User: What surface of the target does this nanobody cover?

Model: The target is propanediol dehydratase from Lactobacillales, possibly a single domain of it. The modelled site is a patch of loops, with parts of helices and strands, that mixes hydrophobic and charged side chains. All structures and binding effects here are predictions from assessing computer-built interfaces, not measurements.

User: Here are the sequences, each numbered sequentially, with no antibody scheme.

Target: MSMVAKPVIVVATDSKGQVLNQILFGIEEEQVAFKVEPTVRENTIASAYQAAISSHFGVGIAFDEKHAILHFKGFPENEPLFIVSVDDNESLMNLGINAARLVKGIPFKNLKKGGDL

Starting binder: QVQLVESGGGLVQPGGSLRLSCAASGSISDLSLVGWYRQAPGEQRESVASMAAIGYTEYADSVKGRFTISRDNAKNTVALQMNSLKPEDTAVYYCHAELGLLYDFEEYWGQGTQVTVSS

Backbone model:
């Protein structure tokens, strides 16, 4: 008898487009489930953290016009795991890959400078 | 496919300790979440302790400081060390594991092991 909600990575965004698609391609490459939900915060770090809190696996992503953020519920809200530029498609895909790898507990792919821990 | 088999249950006096073990038939390093649930007669099954793949643990408030979850990926086992046991810890304890797949959800349950805390 299942006692848990469906496990998903949560991506919080009101946007549809290239940034979202690149992130989702990364998650799908690692074959981990996700759900896209509307944002409920204006601050992008706070939105990623709220997404992480609402995720069964504790993994949340949010982005704005400049940055995409990967967060984990076990971290302090103001200390997200990764921040990358939305202008770099490889970094966006690797952010999605790393969100899935966080769920799996396996080594992360490298991200470009400026999106570090 | 993962099969889970619990062991280590039994009868113990209040204040005593037990260590539950859960043997998995597949690699537990691939699992997104492992943990323990318990169910007392007439109660809903409740989460007792869990561990995410990266080692992040959570405990029910009623067991914090008394119970410790651990896992050994090389031996494919998950354990629950239960100290300072109380009569209200009496329940069937179930090993539980989850794997998050794209468009699917897989969870696995053991058959349960009885823990009885009684004078």
């Amino acid at each position: 008898m299942s006692m848990v909600a469906k496990p998903v990575i949560v991506v919080a965004t009101d946007s549809k487009g290239q940034v979202l698609n690149q992130i989702l391609f990364g998650i799908e490459e690692e074959q981990v489930a996700f759900k896209v939900e509307p944002t409920v915060r204006e601050n992008t770090i706070a939105s990623a953290y709220q997404a992480a809190i609402s995720s069964h696996f504790g993994v949340g992503i949010a982005f704005d016009e400049k940055h995409a953020i990967l967060h984990f519920k076990g971290f302090p809200e103001n200390e997200p795991l990764f921040i990358v530029s939305v202008d770099d498609n490889e970094s966006l895909m690797n952010l999605g890959i790393n969100a899935a790898r966080l769920v799996k507990g396996i080594p992360f792919k490298n991200l470009k400078k400026g999106g570090d821990l | 496919q993962v099969q889970l088999v619990e062991s280590g249950g039994g009868l113990v006096q209040p204040g005593g300790s037990l260590r539950l073990s859960c043997a998995a038939s597949g690699s537990i390093s691939d699992l997104s979440l492992v943990g323990w649930y318990r169910q007392a007669p007439g109660e809903q099954r409740e989460s007792v302790a869990s561990m995410a793949a990266i080692g992040y643990t959570e405990y029910a408030d009623s067991v914090k400081g008394r119970f410790t979850i651990s896992r050994d990926n090389a031996k494919n086992t998950v354990a629950l060390q239960m100290n300072s046991l109380k009569p209200e810890d009496t329940a069937v304890y179930y090993c539980h594991a989850e794997l998050g797949l794209l468009y699917d959800f897989e969870e696995y349950w053991g058959q349960g092991t009885q823990v009885t805390v009684s004078s």

Will S to K at position 32, in CDR1, let the binder engage the target more strongly?

Model: No, less strongly, by prediction. Neither the starting binder nor this candidate settles into a reliable pose, so contacts cannot explain the difference. The start remains the incumbent, the best design so far.

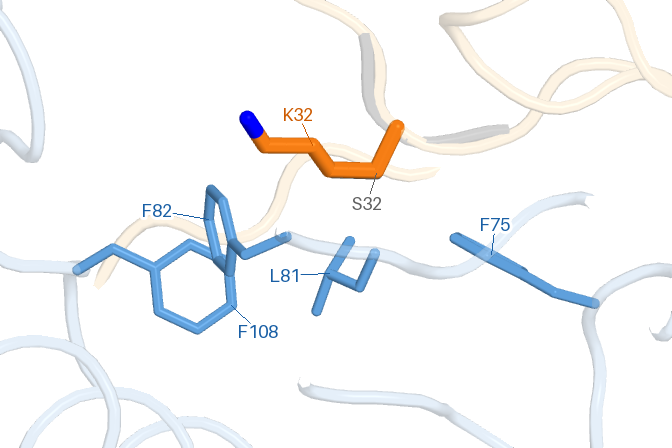
S to K at position 32, with the old binder laid onto the new pose, the old side chain gray, the new orange, and target F75, L81, F82 and F108 blue. The close-ups each come from a single predicted structure, whose polar contacts are dashed; the description keeps to bonds found in a majority of the models.

User: Does S to Q at position 32 weaken or strengthen the grip?

Model: It strengthens the predicted grip. A credible pose appears, with binder Q32 resting against target F57 and V103. Glutamine may offer more reach than serine without bringing lysine's charge to hydrophobic neighbours. This candidate becomes the incumbent.

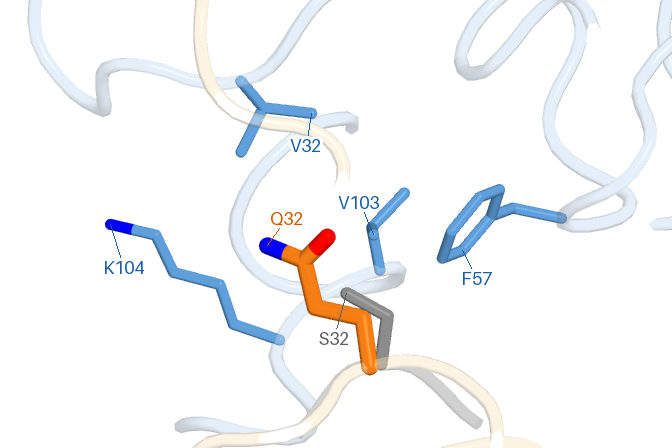
S to Q at position 32, with target V32, F57, V103 and K104.

User: Does Y to F at position 56, in CDR2, enhance binding?

Model: Yes, it enhances modelled binding, and the change is kept. Either ring lies against target F72, K73 and G74, so the contacts show no clear cause. Perhaps tyrosine's hydroxyl is partly shielded from water without finding a partner.

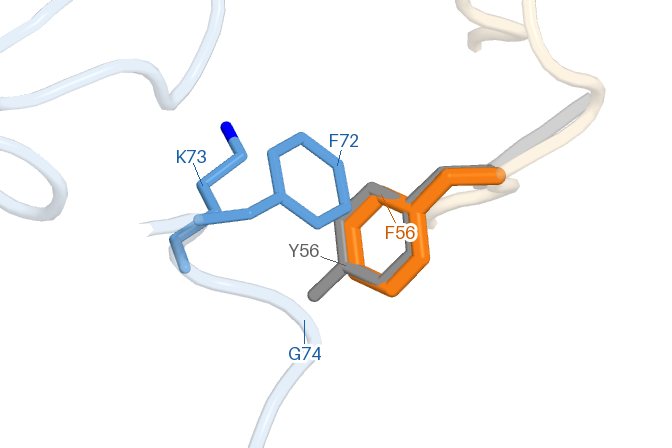
Y to F at position 56, with target F72, K73 and G74.

User: Can you tell me whether E to N at position 98, in CDR3, improves affinity?

Model: No, predicted affinity drops sharply. Binder E98 forms a salt bridge with target K6, and both touches and hydrogen-bonds to target H56. With the shorter, neutral asparagine, no dependable pose remains, which suggests that these interactions anchor the binder. E98 stays.

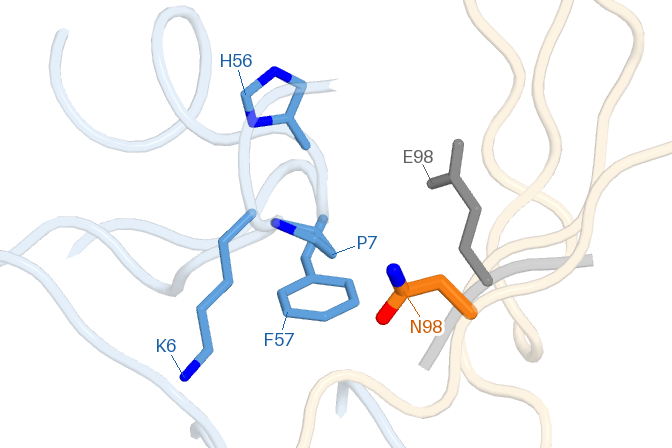
E to N at position 98, with target K6, P7, H56 and F57.

User: Are A to Y at position 52 and F to Y at position 105 tolerated together without loss of affinity?

Model: Yes, and computed affinity even improves. In CDR2, A52 has no lasting contact, whereas Y52 reaches target F57, F72 and K73 and hydrogen-bonds to that lysine. In CDR3, F105 touches target K6, V8, H56 and F57, but Y105 retains only F57. Binder Y103 also loses its hydrogen bond to target E28.

Filling space beside the target's aromatic rings plausibly outweighs these losses, though neither change is tested alone. Both carry forward.

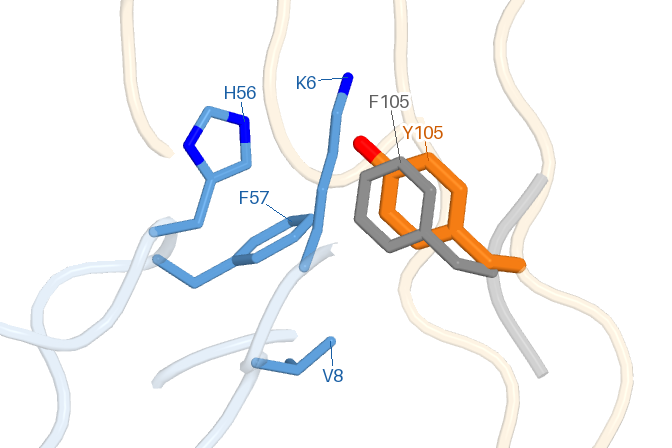
F to Y at position 105, with target K6, V8, H56 and F57.

User: What happens to binding if we go with L to E at position 99, in CDR3?

Model: Predicted binding gets much weaker. Binder L99 only grazes target F57, and glutamate finds no stable contact. Binder G100 loses its backbone hydrogen bond to target A33, and binder L102 leaves target E28. A charge here may unsettle the loop. The incumbent stands.

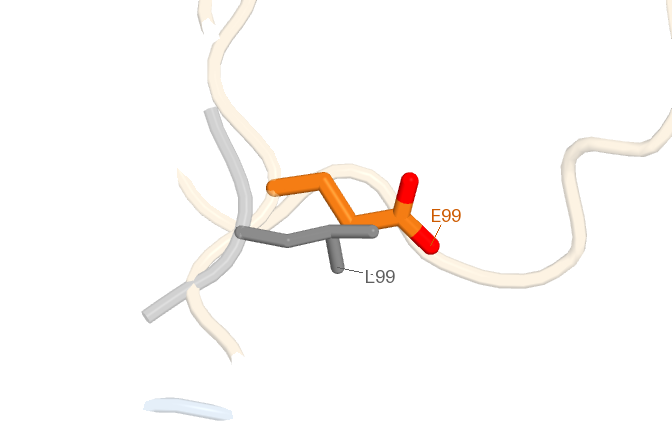
L to E at position 99, with no target residue close enough to draw.

User: Will L to F at position 99 let the binder engage more strongly?

Model: Yes, more strongly in the model. Phenylalanine still only brushes target F57, but binder Y105 gains contact with target V8. The benefit may be indirect, with a large hydrophobic ring supporting the shape of CDR3. F99 joins the incumbent.

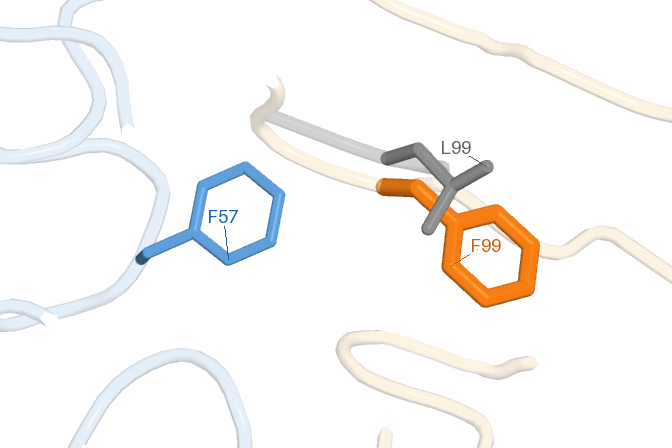
L to F at position 99, with target F57.

User: Does F to M at position 99 weaken or strengthen the grip?

Model: It weakens the expected grip. Methionine skims target F57 just as phenylalanine does, while binder Q32 loses a contact it now has with target K104. A flexible chain may brace the loop less well than a ring. F99 is retained.

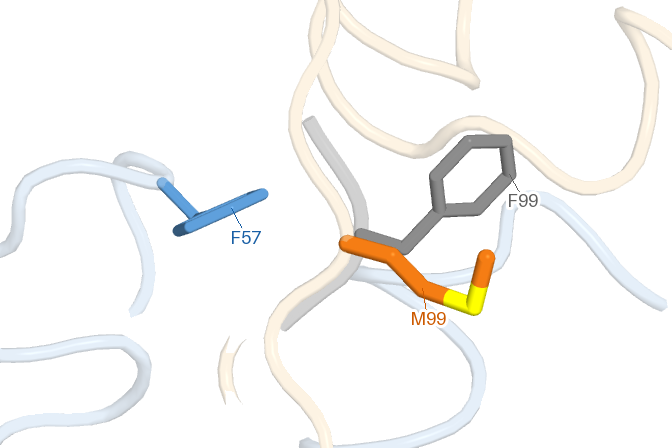
F to M at position 99, with target F57.

User: Does the candidate with Y to N at position 52 and Y to F at position 105 enhance binding?

Model: No, it greatly reduces predicted binding. Binder N52 scarcely reaches target F72, giving up tyrosine's packing and its hydrogen bond to target K73. Binder F105 meets target P7 in place of K6, V8 and F57. The pose moves, parting binder Q32 from target K104 and binder L33 from target H56 and F57.

Losing the ring at 52 is a plausible cause, but the paired changes cannot be separated. Both tyrosines stay.

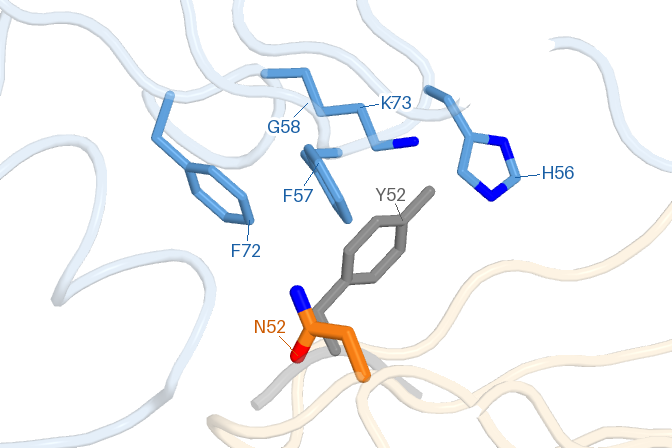
Y to N at position 52, with target H56, F57, G58, F72 and K73.

User: I'd like to know whether G to A at position 100 with E to Y at position 107, both in CDR3, improves affinity.

Model: No, computed affinity drops steeply. Binder A100 touches target F57 in place of glycine's backbone hydrogen bond to target A33. Binder Y107 touches target M3 in place of glutamate's salt bridge to target K6. Binder E98 also loses its bridge to that lysine, though it gains packing against target H56, and binder Y52 and F56 no longer pack against target K73.

The new packing seems a poor exchange for those polar links, although either change could be responsible. Neither is kept.

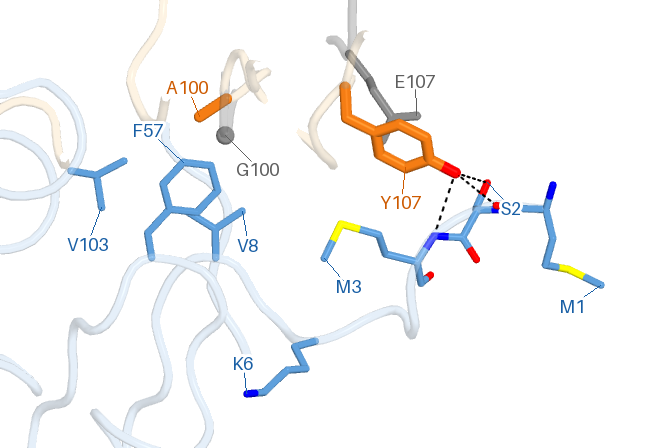
G to A at position 100 and E to Y at position 107, with target residues including M3, K6, V8 and F57.

User: Is E to V at position 98 tolerated without loss of affinity?

Model: No, much of the predicted affinity is lost. Valine can make neither the salt bridge to target K6 nor the hydrogen bond to target H56, and sits against target P7. The binder shifts: its Y37 and H96 meet target V4 and its Y105 meets target P7, while its L33 loses packing with target F57, and its Y52 and F56 with target K73. Glutamate again appears to hold the pose, and it stays.

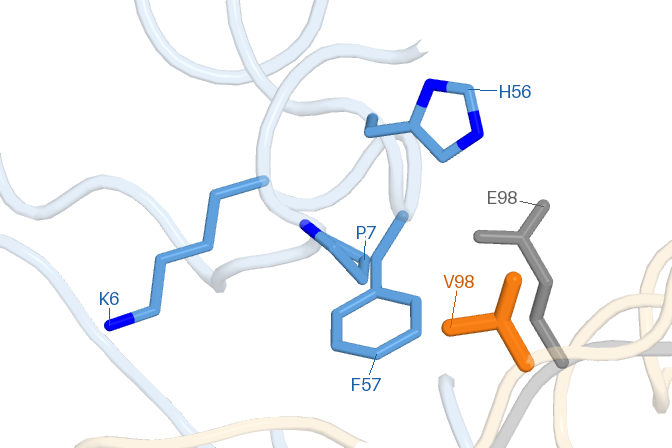
E to V at position 98, with target K6, P7, H56 and F57.

User: What happens to binding with L to M at position 33, in CDR1?

Model: Modelled binding gets weaker. Both side chains lie against target H56 and F57, but binder Q32, L102 and Y105 lose contact with target K104, E28 and V8, respectively. Branched leucine may seat the binder more precisely. The incumbent keeps L33.

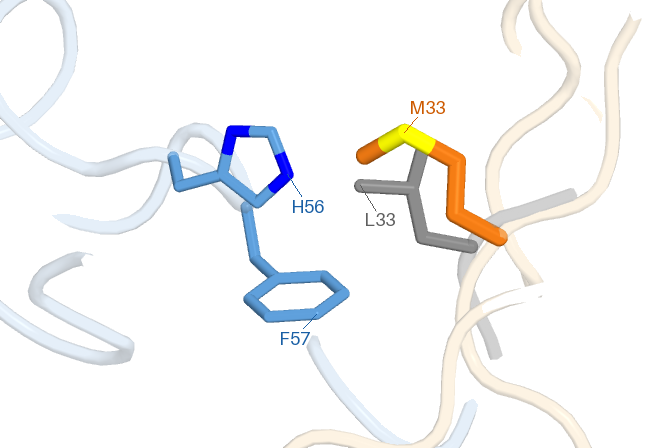
L to M at position 33, with target H56 and F57.

User: Will D to S at position 30 with G to Q at position 100 let the binder engage more strongly?

Model: No, it is predicted to engage less strongly. In CDR1, D30 has no persistent contact and S30 merely brushes target K104. Binder Q100 packs against target V8 and A33 but lacks glycine's backbone hydrogen bond. Binder L102 also leaves target V32, and binder Y105 leaves target V8.

Both replacements for G100 lose that bond, hinting that glycine permits a close backbone approach, though each comes with another change. The incumbent stands.

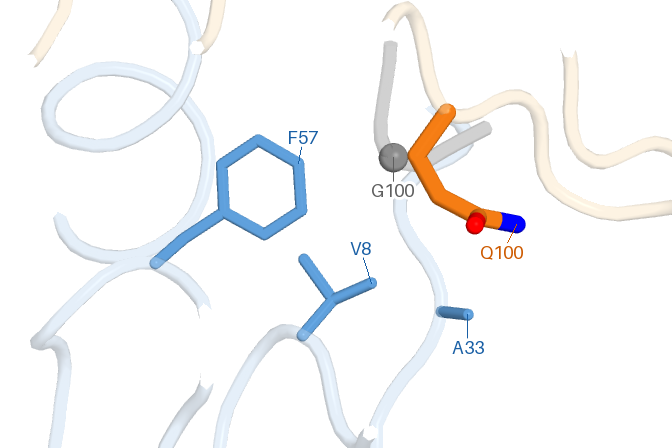
G to Q at position 100, with target V8, A33 and F57.

User: Does L to N at position 101, in CDR3, weaken or strengthen the grip?

Model: It strengthens the computed grip, so N101 carries forward. Both residues make only glancing contact with target Q31, V32 and A33, which leaves the gain unexplained. A small polar residue might better suit a loop position that buries little surface against the target.

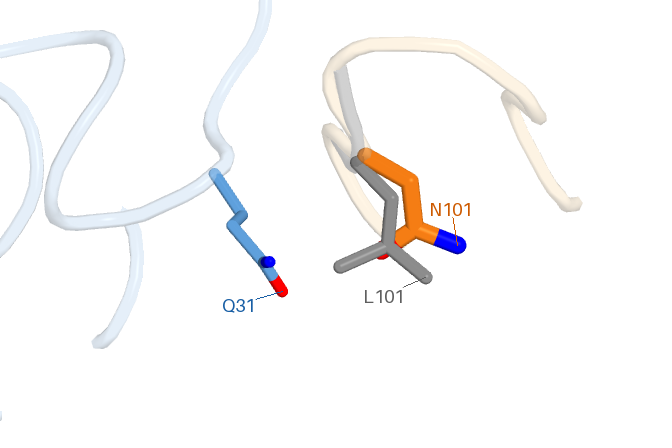
L to N at position 101, with target Q31.

User: Does Y to R at position 105 enhance binding?

Model: No, it reduces expected binding by a large margin. Tyrosine lies against target K6, V8 and F57, whereas arginine touches target V4, V8 and H56 and hydrogen-bonds to the backbone of target K6. Target A33 loses its backbone bond with binder G100 and its packing with binder L102, and binder Q32 leaves target K104. A long, positive side chain beside a lysine may disturb a loop that a ring supports. Y105 stays.

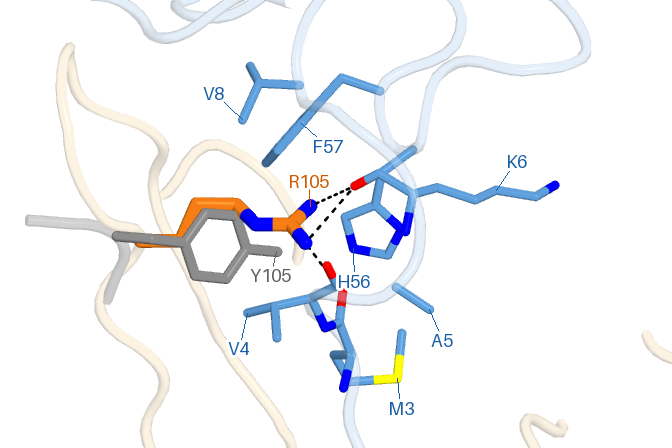
Y to R at position 105, with target residues including V4, K6, V8, H56 and F57.

User: Can you say whether L to F at position 31, in CDR1, improves affinity?

Model: No, predicted affinity drops. Binder L31 just grazes target K104, and phenylalanine has no consistent contact. So small a difference does not explain the result. L31 remains.

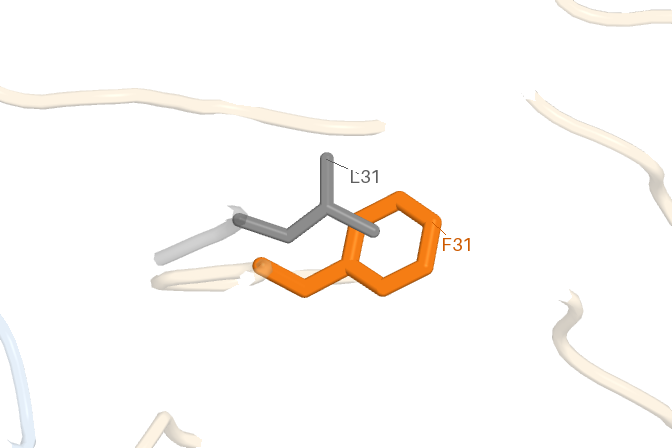
L to F at position 31, with no target residue near enough to draw.

User: Is I to L at position 54, in CDR2, tolerated without loss of affinity?

Model: No, the modelled loss is large. Binder I54 spans target F72 and L102, whereas leucine reaches only the latter. The binder's own L102 loses target V32 and F34, and binder Y105 loses target V8, although binder Q32 gains target F57. Since these side chains are isomers, the branch point probably matters more than hydrophobicity alone. I54 stays.

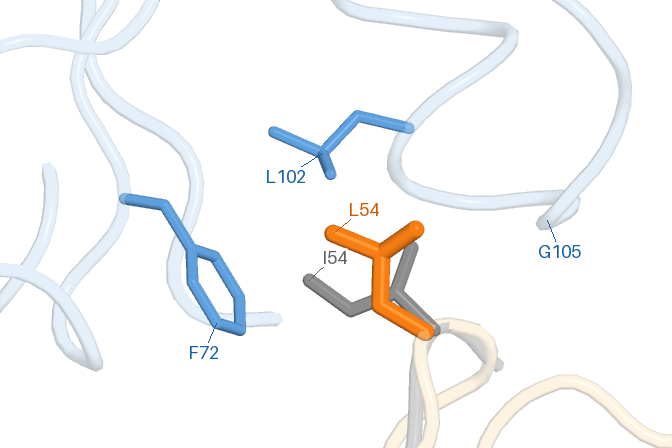
I to L at position 54, with target F72, L102 and G105.

User: What happens to binding if we go with E to Q at position 98?

Model: Predicted binding gets weaker. Glutamine keeps the hydrogen bond to target H56, adds one to the backbone of target A5 and touches target P7, but loses the salt bridge to target K6. Binder Q32 moves from target K104 to F57 and V103, and binder Y37 meets target V4. Binder L33 and Y52 lose packing with target F57 and K73, respectively.

Keeping glutamate's length and hydrogen bonding may explain why the penalty is milder than with asparagine or valine, but the charge still seems important. E98 stays.

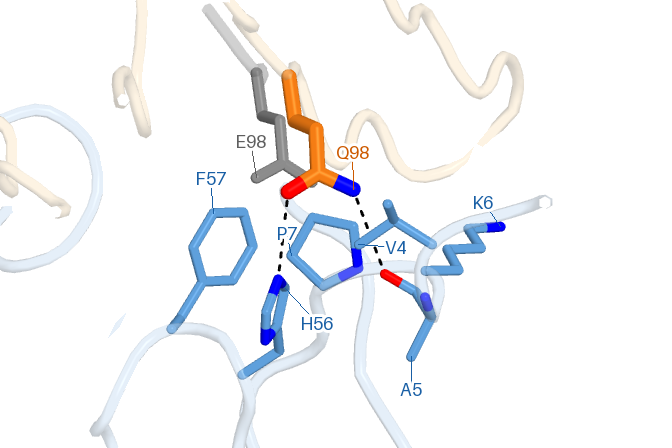
E to Q at position 98, with target V4, A5, K6, P7, H56 and F57.

User: Which design is best overall?

Model: It is the incumbent, with this sequence: QVQLVESGGGLVQPGGSLRLSCAASGSISDLQLVGWYRQAPGEQRESVASMYAIGFTEYADSVKGRFTISRDNAKNTVALQMNSLKPEDTAVYYCHAEFGNLYDYEEYWGQGTQVTVSS

It carries S to Q at position 32, A to Y at position 52, Y to F at position 56, L to F at position 99, L to N at position 101 and F to Y at position 105. Its predicted binding is far better than the start's, and its interface is modelled with confidence.

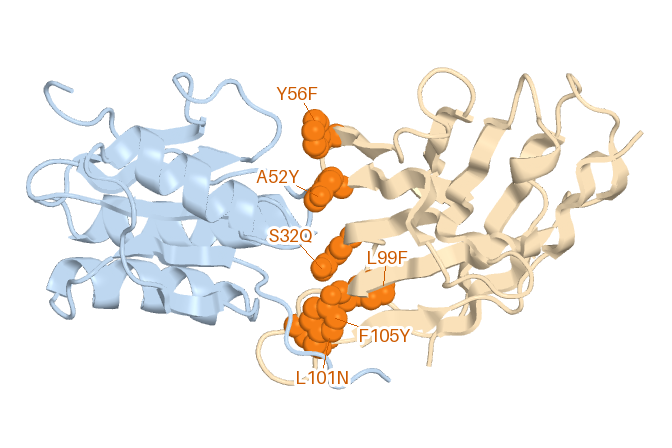
The whole final complex, with the target pale blue, the binder pale orange and side chains that differ from the start as orange spheres.

User: What does this target want from a binder?

Model: The predictions favor acidic partners for target K6: above all binder E98, which also hydrogen-bonds to target H56, and probably binder E107. Around target F57 and F72, they favor closely fitted branched and aromatic side chains, namely binder L33, Y52, I54, F56 and Y105. Target K73 takes a hydrogen bond from binder Y52 and a salt bridge from binder E58, while binder Q32 rests against target K104.

They also favor a CDR3 that pairs backbone to backbone, binder G100 with target A33 and binder L102 with target Q31, while that leucine packs against the surrounding residues. Nearby, phenylalanine at 99 and asparagine at 101 are preferred despite little direct contact.

On the binder, the predictions argue against removing the charge at 98, and against lysine at 32, glutamate at 99 or arginine at 105. Less certainly, they disfavor a side chain at 100 or a small one at 52. Even conservative hydrophobic swaps at 31, 33 and especially 54 cost predicted affinity.